Designing an antibody Fv against an ECM29-like protein

The site on this target, the proteasome-associated protein ECM29-like protein of Ceratocystis fimbriata CBS 114723, poses a problem of mixed chemistry. Its mostly helical surface sets nonpolar side chains among lysines, an arginine and a glutamate. A binder must cover the nonpolar patches while giving the neighbouring charges partners in place of water.

The target sequence, possibly a single domain, is: MTEASSTSTEARELELVSKVEFAILNVATDEEKLQPLLTKYLTAFILKATSENVSVRVHVIQFTYKLQTFIKPPTIVLLVASLLDQLVKAESAVLKQLDVLFIRHSLPRLLPEQRHDLFPTLLVSMA

The starting Fv is: VH: EVQLVESGGGLVQPGGSLRLSCAASGYTFSNYYMHWVRQAPGKGLEWVGYNFVLRGAINYNEKFKGRFTISSDKSKNTAYLQMNSLRAEDTAVYYCSREGYGFSLAYWGQGTLVTVSS VL: DIQMTQSPSSLSASVGDRVTITCRASQAVFHFLAWYQQKPGKAPKLLIYSADDLETGVPSRFSGSGSGTDFTLTISSLQPEDFATYYCQEQFYPPGTFGQGTKVEIK

Predicted starting complex, target first:
Amino acid sequence: MTEASSTSTEARELELVSKVEFAILNVATDEEKLQPLLTKYLTAFILKATSENVSVRVHVIQFTYKLQTFIKPPTIVLLVASLLDQLVKAESAVLKQLDVLFIRHSLPRLLPEQRHDLFPTLLVSMA
Amino acid sequence: EVQLVESGGGLVQPGGSLRLSCAASGYTFSNYYMHWVRQAPGKGLEWVGYNFVLRGAINYNEKFKGRFTISSDKSKNTAYLQMNSLRAEDTAVYYCSREGYGFSLAYWGQGTLVTVSS
Amino acid sequence: DIQMTQSPSSLSASVGDRVTITCRASQAVFHFLAWYQQKPGKAPKLLIYSADDLETGVPSRFSGSGSGTDFTLTISSLQPEDFATYYCQEQFYPPGTFGQGTKVEIK
């Protein structure tokens, strides 16, 4: 019988990603409610693609592809600064790809000067 | 309106057992995380564990070394905390709390006092 | 796992003062941070969720700020009923760890 002391890091990580996924799905078609959740949770959620636990990584990656279907510019504007900061610090190729993926969802809605400010850092981080 | 009422606290000797109950009303019991949080006299808040009936998820604070068991009976909208091999340091007020928005503990019962003493 | 450190452990202030309490996480918790108020003999009461969102029914003099590892609860104009102990809790690493608490005493 497993006890509280036997609860794995994997189980705790799966609970976190499941809670975030559930919260997003509950408001997926309501852009006014979806925007605040993505602003606060998206960067943390995709960071779990670097988990040491395969099941956590697979779960996160699979859900991020589904999540893209709910993100509709111009109404959903992701927090580019948070994603960029994570991208710059990332060592995992998968994490870099996910950070870039969601930054690209925001690019069409940025002002030209915002894109220019972003561009040098983005190019260096993708290399 | 959400209402949580703990019961089952009392005086028990070291090594004894006690089962706490948390009667819940005002919401669909199985759809929300229910937490147990304790507070020793004059001390801070300490998480004990949670149950999420909809997904069958149960998790515990490692500190309790399997001495505590969380369960529920959704037909009675009641969560349980079974405490075994009690020690003096388990003396505390025990709260149940339901998660709210932002994964925060938005709803609390009034607490039930457990005293472990010779 | 994760440590949550509140500062200060206690403070005394006068009615009308601006009070600031900090909470530091040993690892990034992003916006998964709540603040609670607890008065003697009562259950805790949620004030702030998701780092800076005010719970329904909580006075607007309470506010939260921060993200990542450093968080602040501010009471803009302390009232007599704000005499209490305040706790932060992170919820990025379920089930979440509480800070040690900050006791606010009215002079």

All structures and binding effects described here are computed, not measured. The prefixes H: and L: mark the binder's heavy and light chains, and unprefixed residues belong to the target. Numbering is sequential along each chain. Each step modifies the best design so far, beginning with the starting Fv.

1. F to L at position H:103 has a negative predicted binding outlook. The phenylalanine lies against K19, V20 and Y41, whereas the leucine variant cannot be placed reliably on the target. Leucine is also nonpolar but lacks a broad, flat face, which may be needed to span these side chains. H:F103 stays.

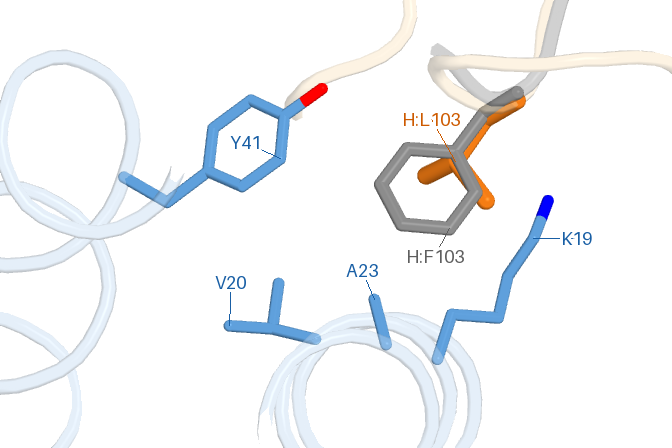
F to L at H:103, overlaid on the earlier pose near K19, V20, A23 and Y41, with the old side chain gray, the new one orange and target residues blue. In every panel, a dashed line is a polar contact in that particular model; the text goes by what most predictions agree on, which may be fewer bonds.

2. With Y to V at position H:33, F to L at L:32 and D to Y at L:52, predicted recognition is far poorer than in the best design so far. The substitutions remove a hydrogen bond to E15, aromatic contact with K19, V20 and Y41, and a salt bridge to K40. No dependable pose emerges, and the losses cannot be weighed separately. None is kept.

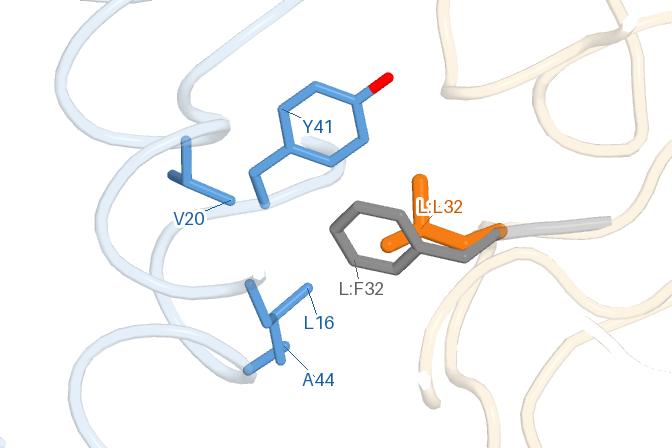
F to L at L:32, overlaid on the earlier pose near L16, V20, Y41 and A44.

3. Against the best design so far, P to S at position L:94 is expected to lose on binding. Proline rests on E15 and L16, while the serine variant's placement is uncertain. A small polar side chain plausibly covers this surface less well, so proline is retained.

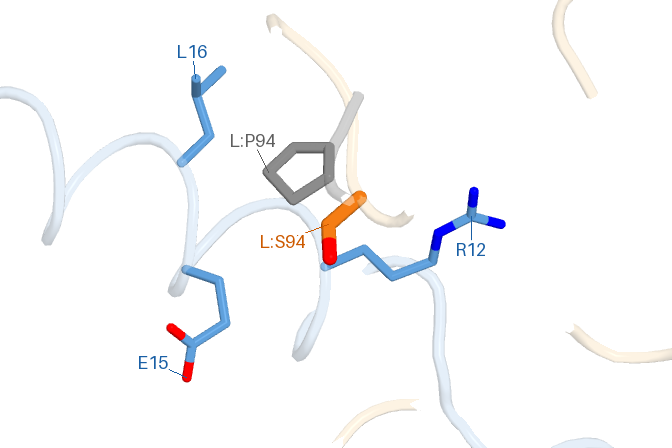
P to S at L:94, overlaid on the earlier pose near R12, E15 and L16.

4. The variant with Y to N at position H:50 and F to Y at L:32 is predicted to bind less avidly. The original rings contact E15 and the V20–Y41 patch, respectively, and the new contacts are unresolved. Losing the first ring could be costly, as could adding a hydroxyl beside V20. Both substitutions are dropped.

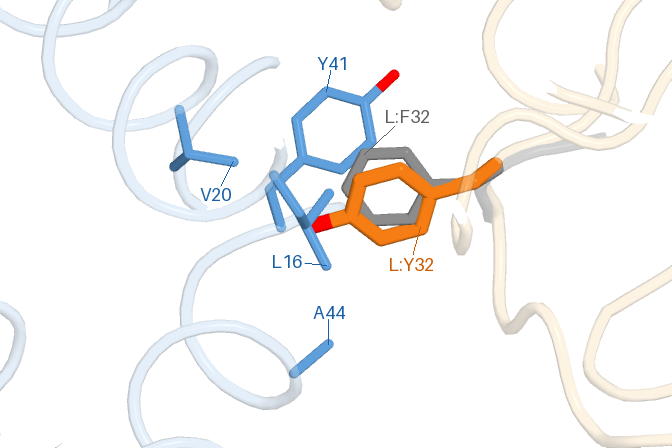
F to Y at L:32, shown with L16, V20, Y41 and A44.

5. If L to F is introduced at position H:54, binding is expected to improve. Leucine makes no steady contact, but phenylalanine reaches F22, and H:F103 gains contact with A23. The larger ring probably buries aromatic surface that leucine leaves exposed. This becomes the best design so far.

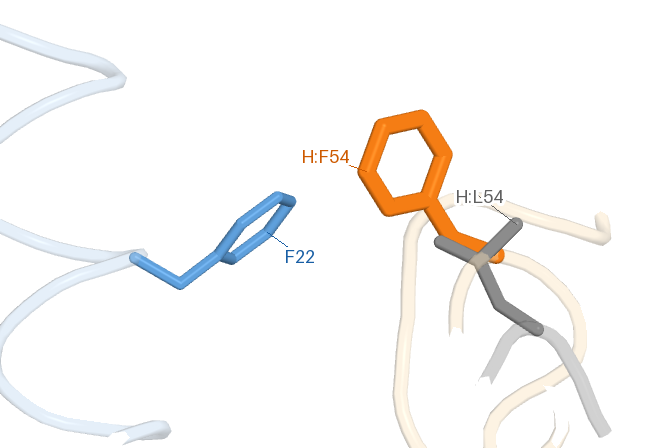
L to F at H:54, shown with F22.

6. The variant with F to N at position L:30, H to Y at L:31 and G to A at L:96 shows much poorer predicted binding. Beforehand, L:F30 covers A44 and L47, L:H31 lies along K40, and L:G96 has no lasting contact. Polar asparagine seems ill suited to the nonpolar patch, but no trustworthy pose is available and any of the changes could contribute. All are discarded.

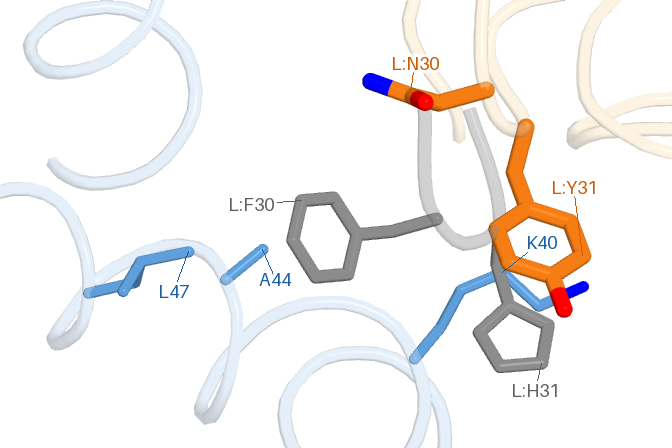
H to Y at L:31 and F to N at L:30, shown with K40, A44 and L47.

7. For I to Y at position H:58 with F to M at H:103, the computed binding outlook is negative. H:I58 makes no steady contact, while H:F103 spans K19, V20, A23 and Y41. The variant has no well-defined pose and is set aside. As in step 1, the result suggests that nonpolar character alone cannot replace the ring, although H:58 may share responsibility.

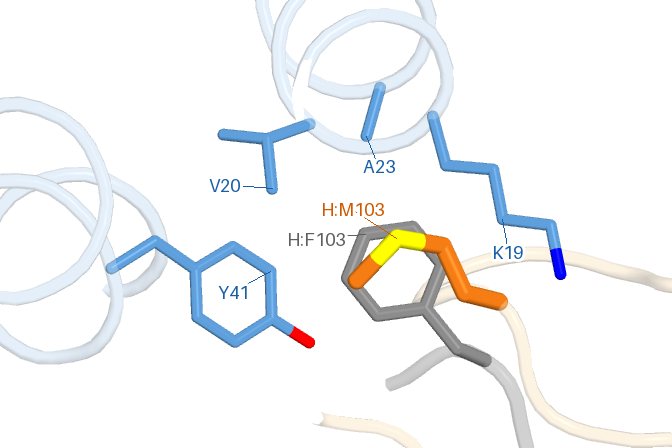
F to M at H:103, shown with K19, V20, A23 and Y41.

8. With F to G at position H:52, F to A at H:54 and S to D at L:50, modelled recognition is far poorer. Both phenylalanines contact F22, which glycine and alanine are probably too small to cover. L:S50 lies against K40, forms a backbone hydrogen bond with it and also bonds to Y41. Aspartate might seem a natural partner for the lysine, but the model establishes no such pairing. The variant is rejected.

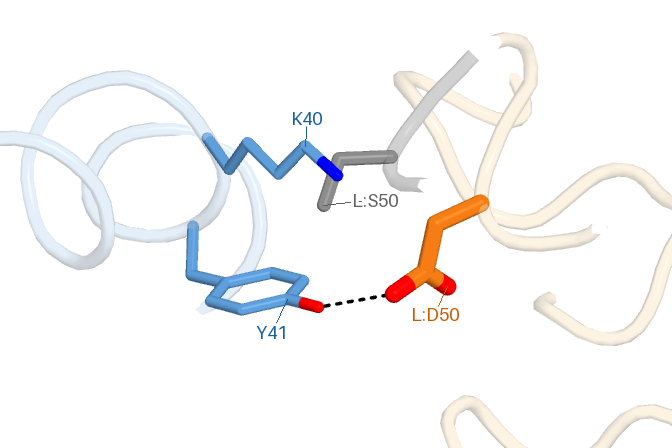
S to D at L:50, shown with K40 and Y41.

9. The combination of Y to G at position H:33, F to V at H:54 and S to R at L:50 is predicted to lose heavily on binding. It gives up the tyrosine against E15 and K19 and the new ring against F22. It also swaps the serine beside K40 for a bulky positive group, which may repel the lysine. These explanations remain tentative without a reliable pose, and nothing is carried forward.

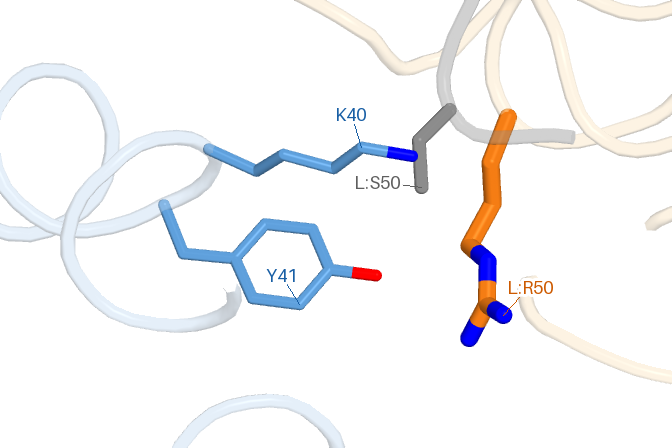
S to R at L:50, shown with K40 and Y41.

10. The variant with Y to D at position L:93 is predicted to bind more avidly than the best design so far. Tyrosine has no consistent partner, whereas aspartate sits against R12 and forms a salt bridge. The charge pairing apparently outweighs an accompanying loss of contact between L:F92 and A44. The substitution is adopted.

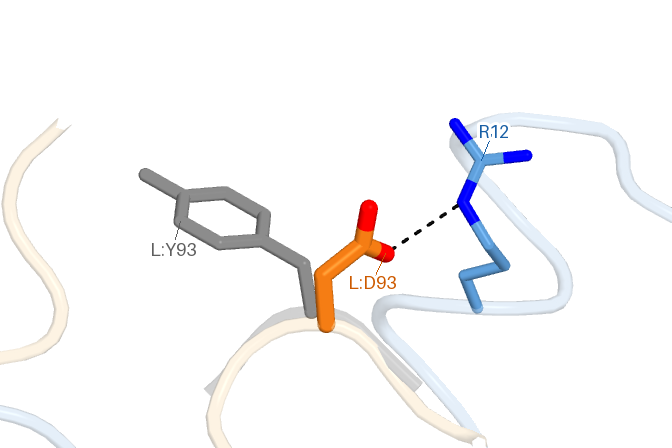
Y to D at L:93, shown with R12.

11. If Y to S at position H:33, F to M at L:92 and D to S at L:93 are introduced, binding is predicted to weaken sharply. The tyrosine engages E15 and K19, the phenylalanine touches L16 and K48, and the aspartate pairs with R12. The replacements supply neither rings nor charge, which may explain the outcome, though their own contacts are undetermined. They are not kept.

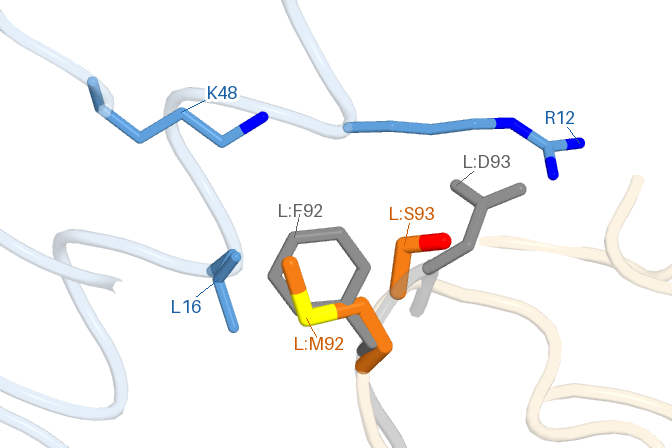
F to M at L:92 and D to S at L:93, shown with R12, L16 and K48.

12. The variant with S to Y at position L:50, Q to G at L:91 and D to W at L:93 shows much poorer computed binding. L:Q91 only grazes L16, but the other substitutions put large rings where small polar residues bond to K40, Y41 and R12. Crowding and the lost salt bridge are plausible causes, though the pose is too uncertain to confirm either. The best design so far stands.

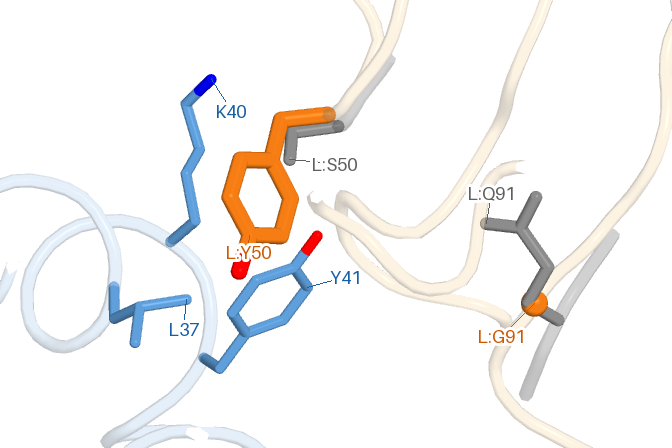
S to Y at L:50 and Q to G at L:91, overlaid on the earlier pose near L37, K40 and Y41.

13. For Y to H at position H:101 with Q to M at L:91, the predicted binding outlook is positive. H:Y101 touches L37 and hydrogen-bonds to the K33 backbone, while histidine holds no steady contact. Methionine, like glutamine, merely brushes L16. Nearby, L:H31 gains a hydrogen bond to the K40 backbone. These contacts do not clearly explain the gain, and both substitutions go forward together.

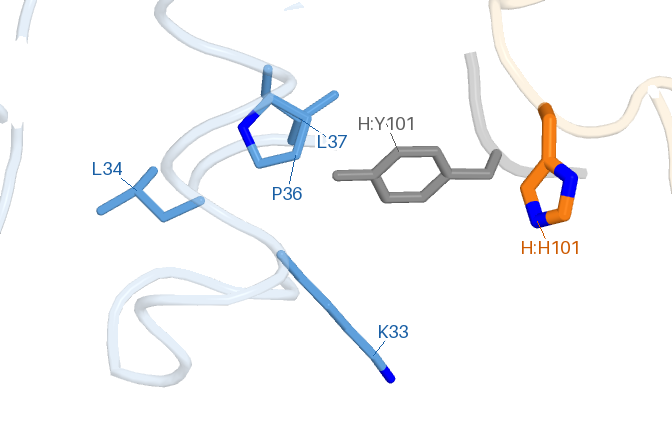
Y to H at H:101, shown with K33, L34, P36 and L37.

14. With Y to F at positions H:33 and H:50 and D to S at L:53, predicted recognition is far poorer. At this stage H:Y33 lies against K19, H:Y50 hydrogen-bonds to E15, and L:D53 forms a salt bridge with K40. The rings survive, yet the variant finds no convincing pose. This suggests that the hydroxyls, the charge or both matter. The originals remain.

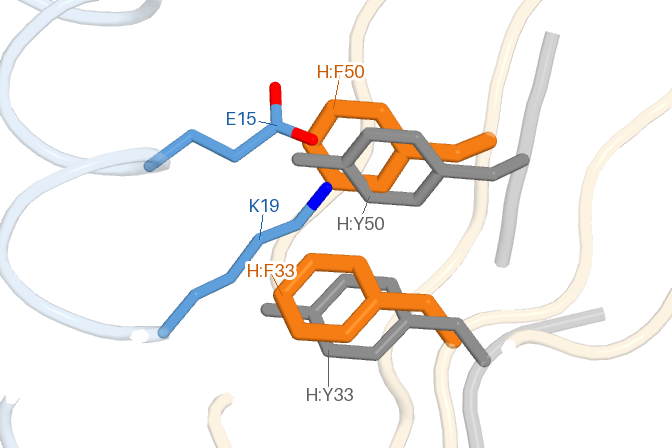
Y to F at H:33 and H:50, shown with E15 and K19.

15. Against the best design so far, A to S at position H:57 with F to Y at L:92 and P to M at L:94 is expected to win on binding. Serine hydrogen-bonds to E15, where alanine has no steady contact. Tyrosine keeps the contact with L16 but loses K48. Methionine trades proline's contacts with E15 and L16 for T7 and R12, and H:R55 settles against S18. Unlike the serine of step 3, methionine offers substantial nonpolar surface, which may suit L:94. The three are adopted, with none individually credited.

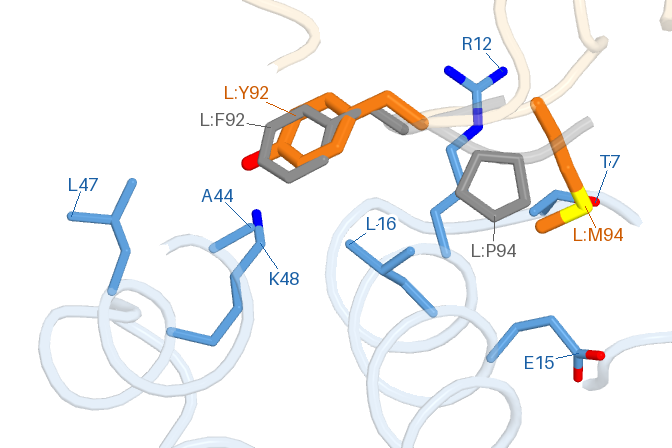
P to M at L:94 and F to Y at L:92, shown with T7, R12, E15, L16, A44, L47 and K48.

16. The variant with S to Q at position L:50 is predicted to bind less avidly. Glutamine preserves the interactions with K40 and touches Y41, but loses serine's hydrogen bond to that tyrosine. L:Y92 gains K48 and L:M94 gains K19, while the H:Y50 hydrogen bond to E15 and the contacts of H:F52 with F22 and H:R55 with S18 disappear. The longer side chain may shift the whole Fv. Serine is retained.

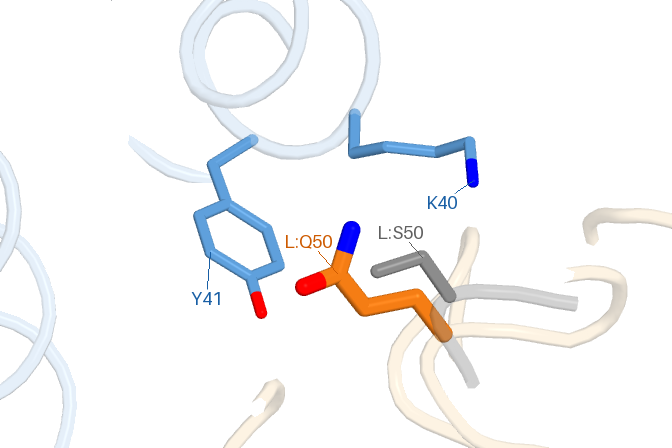
S to Q at L:50, shown with K40 and Y41.

The best design overall comes from step 15 and accumulates the substitutions of steps 5, 10, 13 and 15. Its interface is modelled with confidence, and its predicted binding is far better than that of the starting Fv.

The final Fv is: VH: EVQLVESGGGLVQPGGSLRLSCAASGYTFSNYYMHWVRQAPGKGLEWVGYNFVFRGSINYNEKFKGRFTISSDKSKNTAYLQMNSLRAEDTAVYYCSREGHGFSLAYWGQGTLVTVSS VL: DIQMTQSPSSLSASVGDRVTITCRASQAVFHFLAWYQQKPGKAPKLLIYSADDLETGVPSRFSGSGSGTDFTLTISSLQPEDFATYYCQEMYDMPGTFGQGTKVEIK

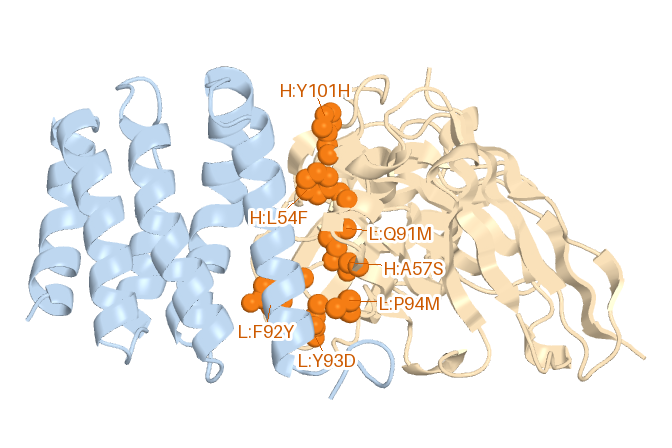
The final complex, with the target pale blue, the binder pale orange and side chains that differ from the start as orange spheres.

The predictions favor aromatic rings over the target's nonpolar patches. H:F103 covers V20, A23, Y41 and the side chain of K19, while H:F52 and H:F54 meet F22. L:F30, L:F32 and L:Y92 extend the coverage across L16, V20, Y41, A44 and L47. Single substitutions support phenylalanine over leucine at H:54 and H:103, and proline over serine at L:94, where methionine also appears acceptable.

Around these rings, the predictions favor complementary polar groups. Acidic residues meet the positive charges: L:D93 and L:D1 at R12, H:E99 at K19, and L:D52 and L:D53 at K40. E15 takes hydrogen bonds from H:Y33, H:Y50 and H:S57 and a salt bridge from H:R55. L:50 appears to need a small hydrogen-bonding side chain, since every variant replacing its serine is predicted to bind worse, though only glutamine is tested alone.

The changes to avoid, on this computed evidence, are shrinking the central rings, removing the partners of the target's charges and enlarging L:50. The clearest predicted gains come from giving an idle position a matching partner: a ring for F22 and a carboxylate for R12.